User: The target is a cold-shock domain (CSD) protein from Planococcaceae, and the binder is an antibody Fv.

Target sequence: MEGKVKSFDDGKGVGMITGDNGEDFFFEEIDINVDGFRKLNPGQPVKFTIYEGVADKERVATNVTLVF

Starting Fv: VH: QVQLLESGGKLVKPGGSLRLSCAASGFAFSYRAMIWIRQAPGKGLEWISYITFFGHKQIYADSLMGRFTISRDNAKNSLYLQMNSLRTEDTAVYYCARDRSSFGALTDDDDDFRHWGQGTLVTVSS VL: DIVMTQSPLSLPVTPGEPASISCRSSQSFDVGYSRYDLEWYLQKPGQSPQLLIYLPPGGQSGVPDRFSGSGSGTDFTLKISRVEAEDAGVYYCMQSFRFPITFGGGTKVEIK

Predicted starting complex, target first:
């Protein structure tokens, strides 16, 4: 799925992506699959995988890469 | 109060297997990444493995050569380390630790400190 | 891997004197801005390590003001302005800038 970075908290190493479907997804710093990147800036277009192991409450993104 | 209690450390023979457990309480376990660290007797600290808060990624130290598996059961507030093909150099105190990373919007816990358990001793000897 | 080199290995101190512990990384990582990539731990005998300082420094509850951390790039320092008896133990620096997470070799602080 594609979306845009909504926020990233440097201190906690967690962020939010708004997907193109309008939903918000959580991600950790480790989910950033871009060499040399430890954070992403708000507004950055991204591609990500939805992690399906979370049953009912939380939307989680992983394998987050940049879209140029 | 944040508490982490490791268990399952014991004497095993080389080539054996052992599963360590870490029981967590006093925080929202399912919203925290977890870590295993070990300390050989009289030696420094060595990071072993990291697992994301829902278990979707695991990272291992290369020195383990694929012999260890980190897992978590968020329903039981428990972290695990499955250790296979144990060697004498795996003799250490094994600590579980809560990572500083958290989903602030998803957790009532505002403490961002890493916390370590008390450790459990694994001895690998003939 | 990022190698963390601590010095000195052993630091005997008289109570009330200052102490300084150095930690140097094999690669530059910029912890002087808004990243929590370097941490200092104290391990007292028979205890698990306790977090003292993270960089850039933040409010660590229960850690005395006599502890301070500084540094950037590759060079990092933990300072104790006036050492107390309870400060004895082994001090470790730790980096989490990139995996694998790595520790310094430790500095044993002994009270004379």
């Amino acid at each position: 799925m594609e979306g845009k970075v909504k926020s990233f908290d440097d201190g906690k190493g967690v962020g939010m992506i708004t997907g193109d479907n309008g939903e918000d997804f959580f991600f950790e710093e480790i989910d950033i699959n871009v060499d040399g990147f430890r954070k992403l800036n708000p507004g950055q277009p991204v591609k990500f995988t939805i992690y399906e192991g979370v049953a009912d409450k939380e939307r989680v993104a992983t394998n987050v890469t940049l879209v140029f | 109060q944040v508490q982490l209690l490791e268990s399952g450390g014991k004497l095993v023979k080389p080539g054996g297997s052992l599963r360590l457990s870490c029981a967590a309480s006093g925080f929202a376990f399912s919203y925290r990444a977890m870590i295993w660290i070990r300390q050989a007797p009289g030696k420094g600290l060595e990071w072993i493995s990291y697992i994301t808060f829902f278990g979707h990624k695991q990272i291992y130290a290369d020195s383990l050569m694929g012999r260890f598996t980190i897992s978590r059961d968020n329903a039981k507030n428990s972290l695990y380390l499955q250790m296979n093909s144990l060697r004498t150099e795996d003799t250490a105190v094994y600590y579980c630790a809560r990572d500083r990373s958290s989903f602030g919007a998803l957790t009532d816990d505002d403490d961002d400190f890493r916390h370590w358990g008390q450790g459990t001793l694994v001895t690998v000897s003939s | 891997d990022i190698v963390m080199t601590q010095s000195p290995l052993s630091l005997p101190v008289t109570p009330g004197e200052p102490a300084s512990i150095s930690c140097r990384s094999s690669q530059s990582f910029d912890v002087g801005y808004s990243r929590y990539d370097l941490e200092w731990y104290l391990q007292k005998p028979g205890q698990s390590p306790q977090l003292l300082i993270y960089l850039p420094p933040g409010g660590q509850s229960g850690v005395p003001d006599r502890f301070s951390g500084s540094g950037s790039g590759t060079d990092f320092t933990l300072k104790i302005s006036r050492v107390e008896a309870e400060d004895a133990g082994v001090y470790y620096c730790m980096q989490s800038f990139r995996f694998p997470i790595t520790f310094g070799g430790g500095t044993k602080v002994e009270i004379k």

What is the site like?

Expert: It mixes hydrophobic and charged surface. The heavy chain faces target Phe26, Ile30 and Val60, along with the acidic Glu28 and Asp31. The light chain meets target loops around Asp10 and Arg38. Numbering runs sequentially along each chain rather than following an antibody scheme. All structures, and all verdicts on whether a substitution strengthens, weakens or preserves binding, are computed rather than measured. Each mutant is built on and compared with the template, the best design so far.

User: What does heavy-chain K57N do in CDR-H2?

Expert: It is predicted to be harmful. Lys57 hydrogen-bonds to the backbone of target Ile30. Asparagine may be too short to reach, but the mutant cannot be placed reliably enough to tell.

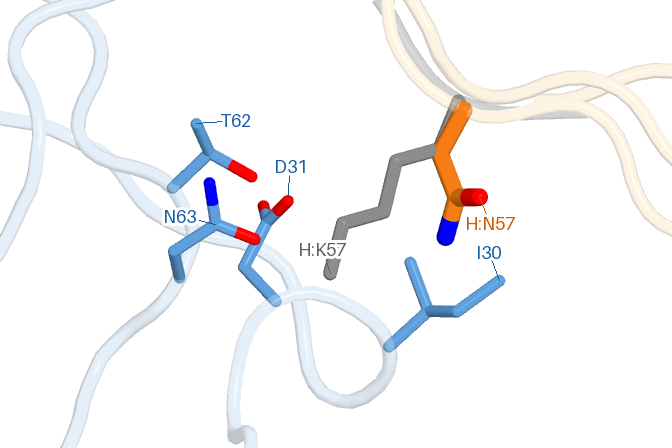
Heavy-chain K57N overlaid on the template's pose near target Ile30, Asp31, Thr62 and Asn63, with the old side chain gray, the new one orange and target residues blue. Each close-up shows one of several predicted models, with close polar atoms joined by dashes; the text goes by what most predictions agree on, which may be fewer bonds.

User: And heavy-chain A33S+S102T+D112H?

Expert: The prediction is essentially unchanged, so the template stays. In CDR-H1, Ser33 turns a marginal contact with target Glu28 into a hydrogen bond. In CDR-H3, Thr102 rests against target Lys12, which His112 only grazes. Added contacts need not improve a design.

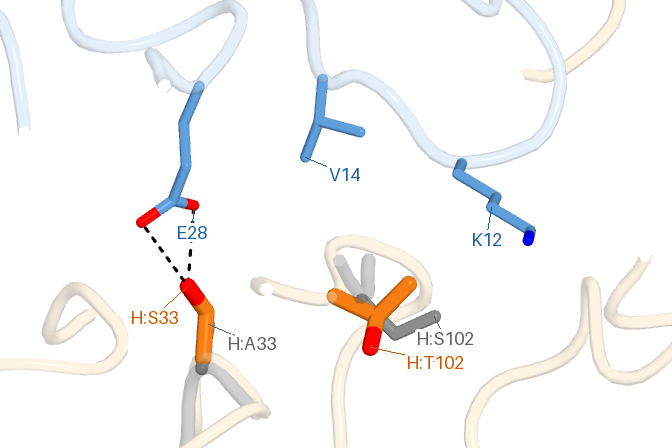
Heavy-chain S102T and A33S with target Lys12, Val14 and Glu28.

User: What about heavy-chain T52N+F103H?

Expert: The modelled interface improves, and this becomes the template. Thr52 simply lies against target Glu28, whereas Asn52 also hydrogen-bonds to it and reaches target Ile30. His103 keeps phenylalanine's contact with target Phe26. Heavy-chain Phe54 and His56 gain packing, while Tyr50 and Lys57 in the same loop lose hydrogen bonds. An amide donor plausibly suits the carboxylate, though neither substitution is tested alone.

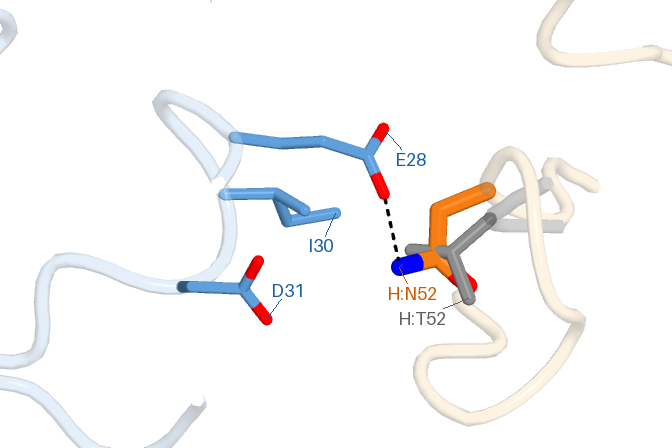
Heavy-chain T52N with target Glu28, Ile30 and Asp31.

User: How does heavy-chain F53L+G104F fare with light-chain S34A?

Expert: It comes out ahead in the prediction, and all three substitutions carry forward. Heavy-chain Phe104 covers target Val14, Met16 and Phe26, where glycine has no stable contact. Leu53 stays against target Phe26 and Glu28 but gives up Val14 and a backbone hydrogen bond. Light-chain Ala34 settles against target Asp10, which serine only brushes. Heavy-chain His103 and the Leu106 backbone also gain hydrogen bonds, to target Glu58 and Lys12 respectively. Burying the hydrophobic patch is a plausible explanation, but the credit cannot be divided.

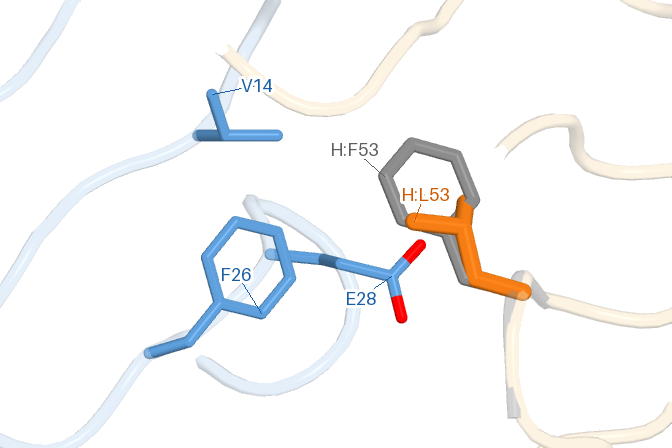
Heavy-chain F53L with target Val14, Phe26 and Glu28.

User: What happens with heavy-chain H56F+K57L+F104N?

Expert: This mutant is far less likely to bind, by the model, and has no dependable pose. In the template, His56 hydrogen-bonds to target Asp31, Lys57 does so to target Asn63, and Phe104 covers the hydrophobic patch. Making the polar pair greasy and the greasy residue polar could spoil any of these matches.

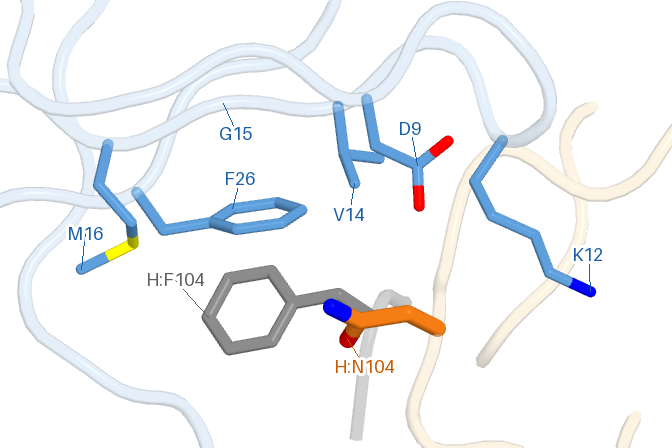
Heavy-chain F104N with target Val14, Met16, Phe26 and their neighbours.

User: And heavy-chain S102Q+H103Y+L106H, all in CDR-H3?

Expert: The modelled interface deteriorates. Gln102 gains packing against target Lys12, but His106 loses leucine's backbone hydrogen bond to that residue. Tyr103 touches target Phe26 and Glu58 without histidine's hydrogen bond to the latter. This mutant alone cannot separate the effects.

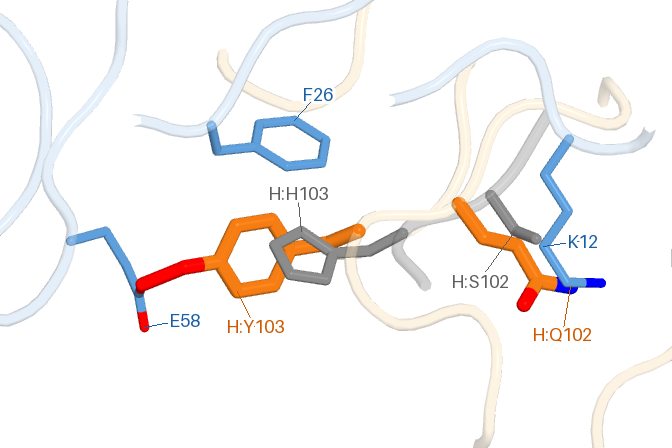
Heavy-chain H103Y and S102Q with target Lys12, Phe26 and Glu58.

User: What about heavy-chain H56F+L106W?

Expert: It falls far behind in the prediction. Phe56 lies against target Tyr51, Val60 and Thr62 but cannot replace histidine's hydrogen bond to target Asp31. Trp106 only skims target Lys12, losing the backbone bond. New salt bridges, from heavy-chain Lys57 and Asp112 to target Asp31 and Lys12 respectively, apparently do not compensate.

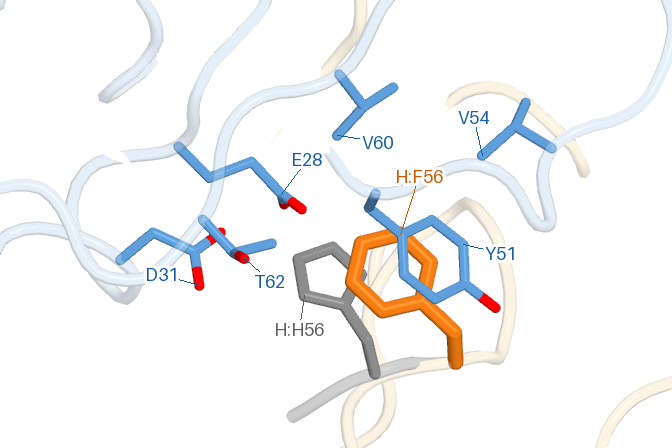
Heavy-chain H56F with target Asp31, Tyr51, Val60 and Thr62.

User: What does heavy-chain K57D do?

Expert: It is predicted to be very harmful, and its placement is uncertain. Lys57 lies along target Ile30 and hydrogen-bonds to target Asn63. Aspartate is shorter and would bring negative charge near target Asp31, so both lost reach and repulsion may contribute.

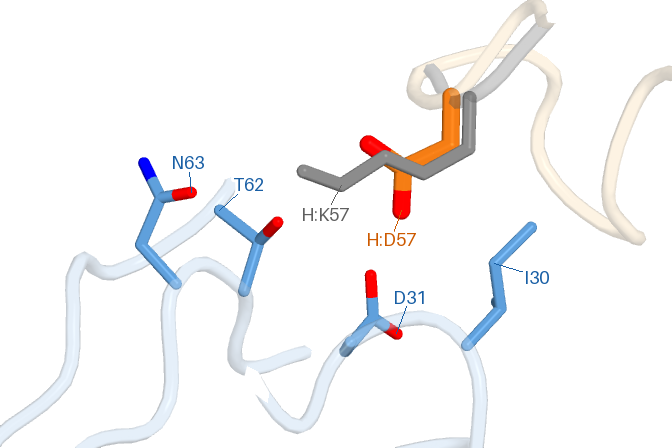
Heavy-chain K57D with target Ile30, Asp31, Thr62 and Asn63.

User: How about heavy-chain N52S+H56R with light-chain Y33D?

Expert: Binding becomes much less likely by the model, which finds no convincing arrangement. All three original residues make hydrogen bonds: heavy-chain Asn52 and His56 to target Glu28 and Asp31, and light-chain Tyr33 to the backbone of target Gly36 and Arg38. Disturbing any of them could be responsible.

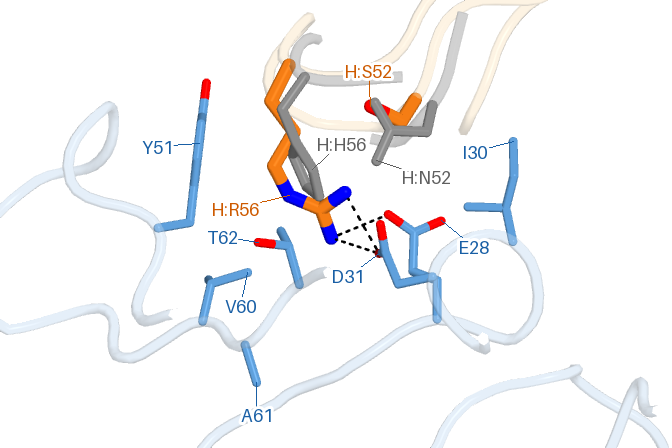
Heavy-chain H56R and N52S with target Glu28, Ile30, Asp31 and Tyr51.

User: And heavy-chain F54M?

Expert: It comes out behind in the prediction. Phe54 nestles against target Phe26, Val54 and Val60, while methionine makes only glancing contacts. Heavy-chain His56 also loses target Thr62. A broad, rigid ring probably fills this surface better than a flexible chain.

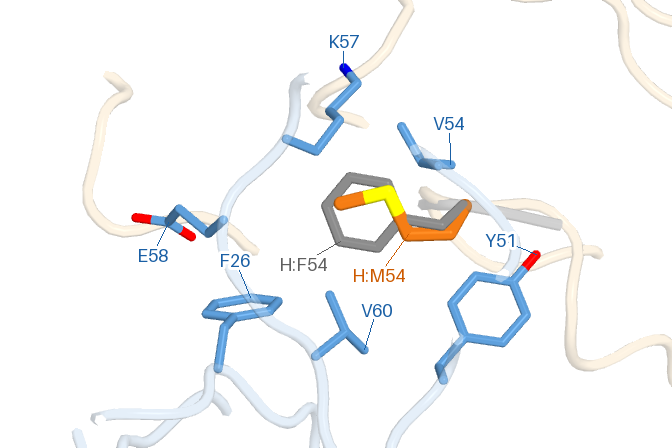
Heavy-chain F54M with target Phe26, Tyr51, Val54 and Val60.

User: What happens with heavy-chain S102Y?

Expert: The substitution is predicted to be harmful. Tyrosine leans on target Lys12, which serine scarcely reaches, and the heavy-chain Leu106 backbone loses its hydrogen bond to that lysine. The bulky ring may disturb CDR-H3.

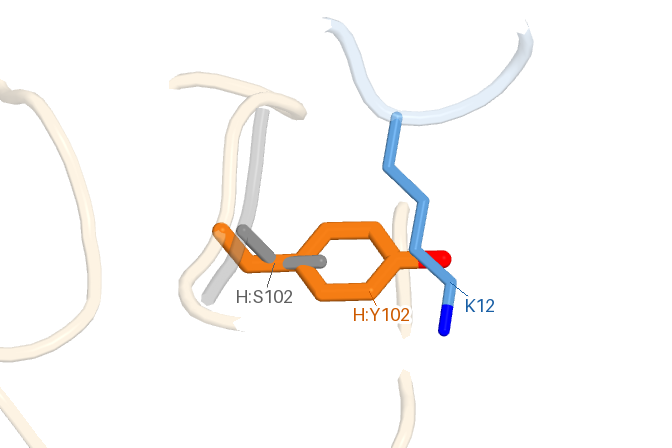
Heavy-chain S102Y with target Lys12.

User: What about heavy-chain K57H+S101G+S102H?

Expert: The modelled interface deteriorates sharply. His57 keeps target Ile30 and hydrogen-bonds to target Asp31 and Thr62 instead of Asn63. Gly101 loses a faint contact with target Lys12, while His102 gains a firmer one. These contacts do not explain so large a drop.

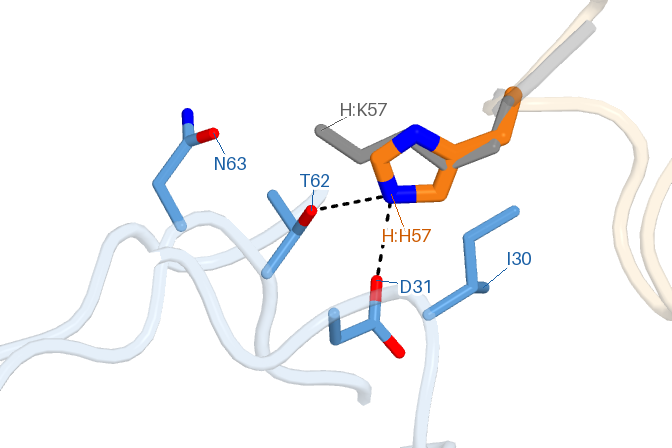
Heavy-chain K57H with target Ile30, Asp31, Thr62 and Asn63.

User: And heavy-chain S102Q by itself?

Expert: It is predicted to be harmless but no better, so the template stays. Like tyrosine, glutamine rests on target Lys12 while the heavy-chain Leu106 backbone bond disappears, so that loss alone seems insufficient to explain S102Y. The result also points to H103Y, L106H or the combination as the trouble in their earlier mutant.

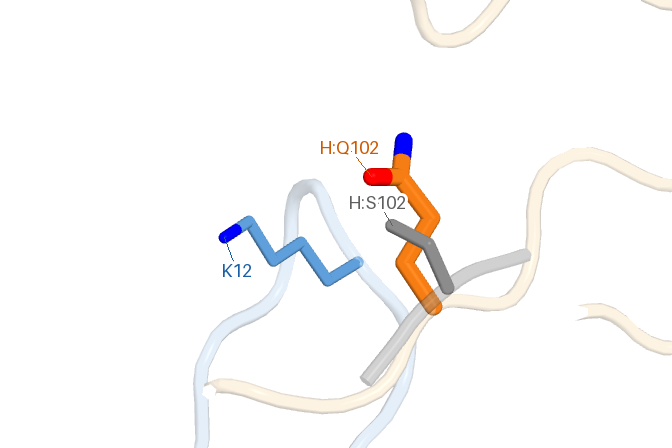
Heavy-chain S102Q with target Lys12.

User: What does heavy-chain N52K do?

Expert: The mutant lands far behind in the prediction, without a trustworthy pose. Lysine might seem a natural partner for target Glu28, but Asn52 already hydrogen-bonds there while fitting against target Ile30. The space may be too tight for a long side chain.

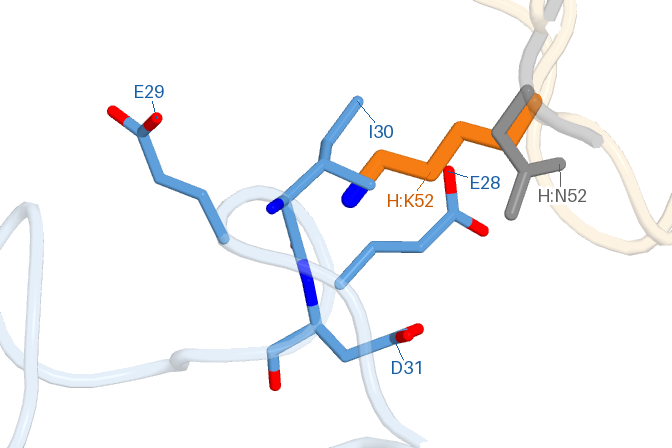
Heavy-chain N52K overlaid on the template's pose, with target Glu28, Glu29, Ile30 and Asp31.

User: How does heavy-chain Y50E fare?

Expert: It is less likely to bind, by the model. Glutamate keeps little of tyrosine's packing against target Ile30. Further away, target Arg38 loses its salt bridge with light-chain Asp37 and its packing with light-chain Phe97. Like charges also approach, with heavy-chain Asp99 near target Glu29 and heavy-chain Arg114 near target Arg38. The ring may help seat both chains.

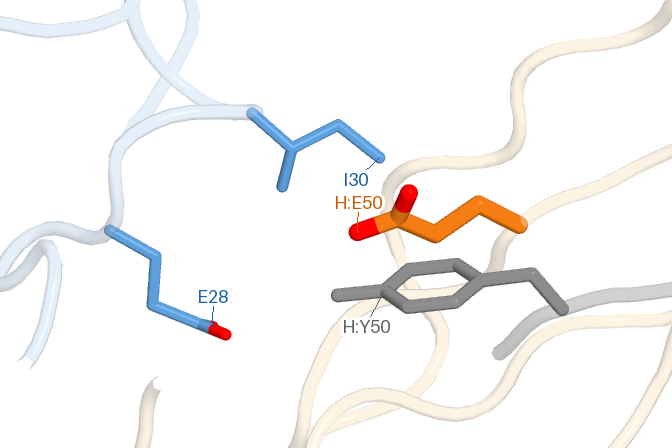
Heavy-chain Y50E with target Glu28 and Ile30.

User: And light-chain F97L+R98I, in CDR-L3?

Expert: The pair is predicted to be harmful. Phe97 lies against target Arg38 and hydrogen-bonds to it through the backbone, whereas leucine hardly reaches it. Ile98 loses arginine's slight contact with target Gly36. An aromatic face may suit the target's arginine better, though either substitution could matter.

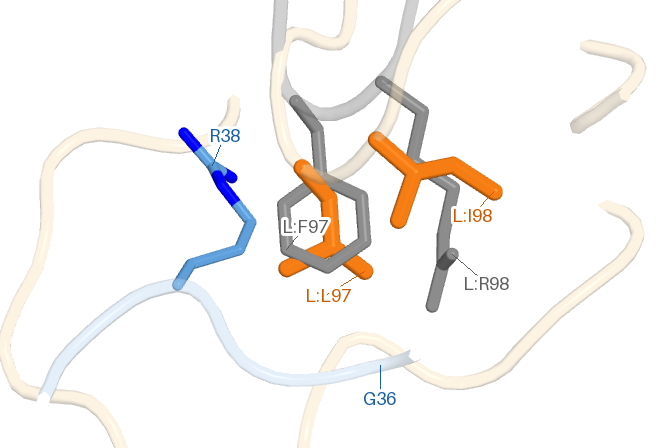
Light-chain F97L and R98I with target Gly36 and Arg38.

User: What about light-chain G32Y, in CDR-L1?

Expert: It is predicted to be helpful and joins the template. Gly32 makes a backbone hydrogen bond to target Lys39, yet Tyr32 has no lasting target contact. Heavy-chain His56 gains packing against target Asp31. The contacts offer no clear explanation, although replacing glycine might steady the loop.

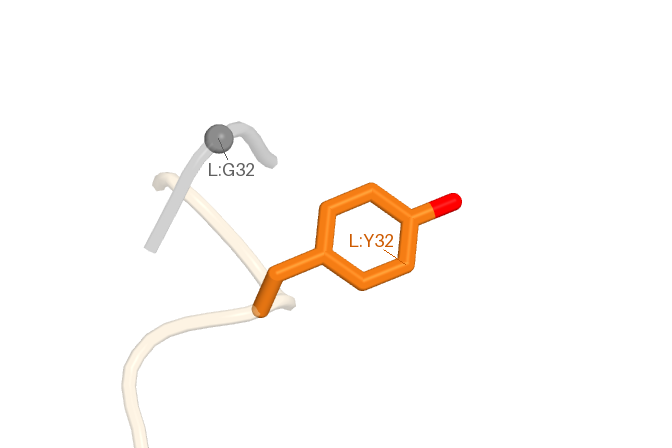
Light-chain G32Y, with the previous binder overlaid on the new pose and no target residue near enough to draw.

User: Which design is best overall?

Expert: The one carrying heavy-chain T52N+F53L+F103H+G104F and light-chain G32Y+S34A. It comes out far ahead of the start in the prediction, with moderate confidence in its modelled interface.

Final Fv: VH: QVQLLESGGKLVKPGGSLRLSCAASGFAFSYRAMIWIRQAPGKGLEWISYINLFGHKQIYADSLMGRFTISRDNAKNSLYLQMNSLRTEDTAVYYCARDRSSHFALTDDDDDFRHWGQGTLVTVSS VL: DIVMTQSPLSLPVTPGEPASISCRSSQSFDVYYARYDLEWYLQKPGQSPQLLIYLPPGGQSGVPDRFSGSGSGTDFTLKISRVEAEDAGVYYCMQSFRFPITFGGGTKVEIK

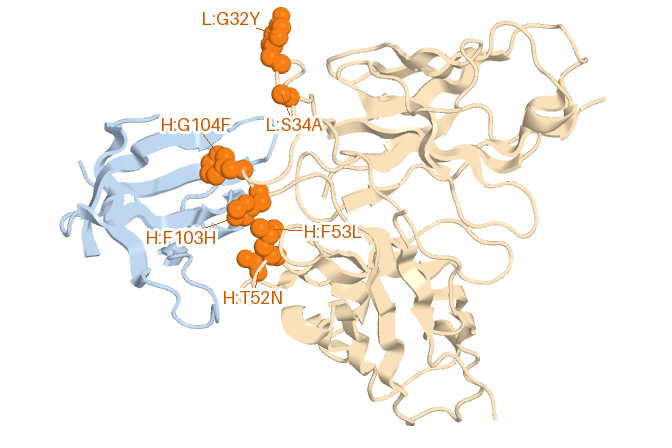
The whole final complex, with the target pale blue, the binder pale orange and side chains that differ from the start as orange spheres.

User: What does this target want from a binder?

Expert: The predictions favor compact hydrogen-bond donors facing its acids: heavy-chain Asn52, His56 and His103 opposite target Glu28, Asp31 and Glu58. They favor aromatic rings over its hydrophobic surface, with heavy-chain Tyr50 on target Ile30, Phe54 on target Phe26, Val54 and Val60, and Phe104 on target Val14, Met16 and Phe26. The evidence for positions 56, 103 and 104 comes only from combined substitutions. The long, positive heavy-chain Lys57 suits the stretch beside target Ile30 and Asn63. On the light chain, acidic Asp37 and aromatic Tyr33 and Phe97 hold target Arg38, while Tyr32 seems to help indirectly.

On the heavy chain, the predictions argue against acids at positions 50 and 57, asparagine at 57, lysine at 52, methionine at 54 and tyrosine at 102. More tentatively, they discourage trading a hydrogen-bonding histidine for a ring that only packs.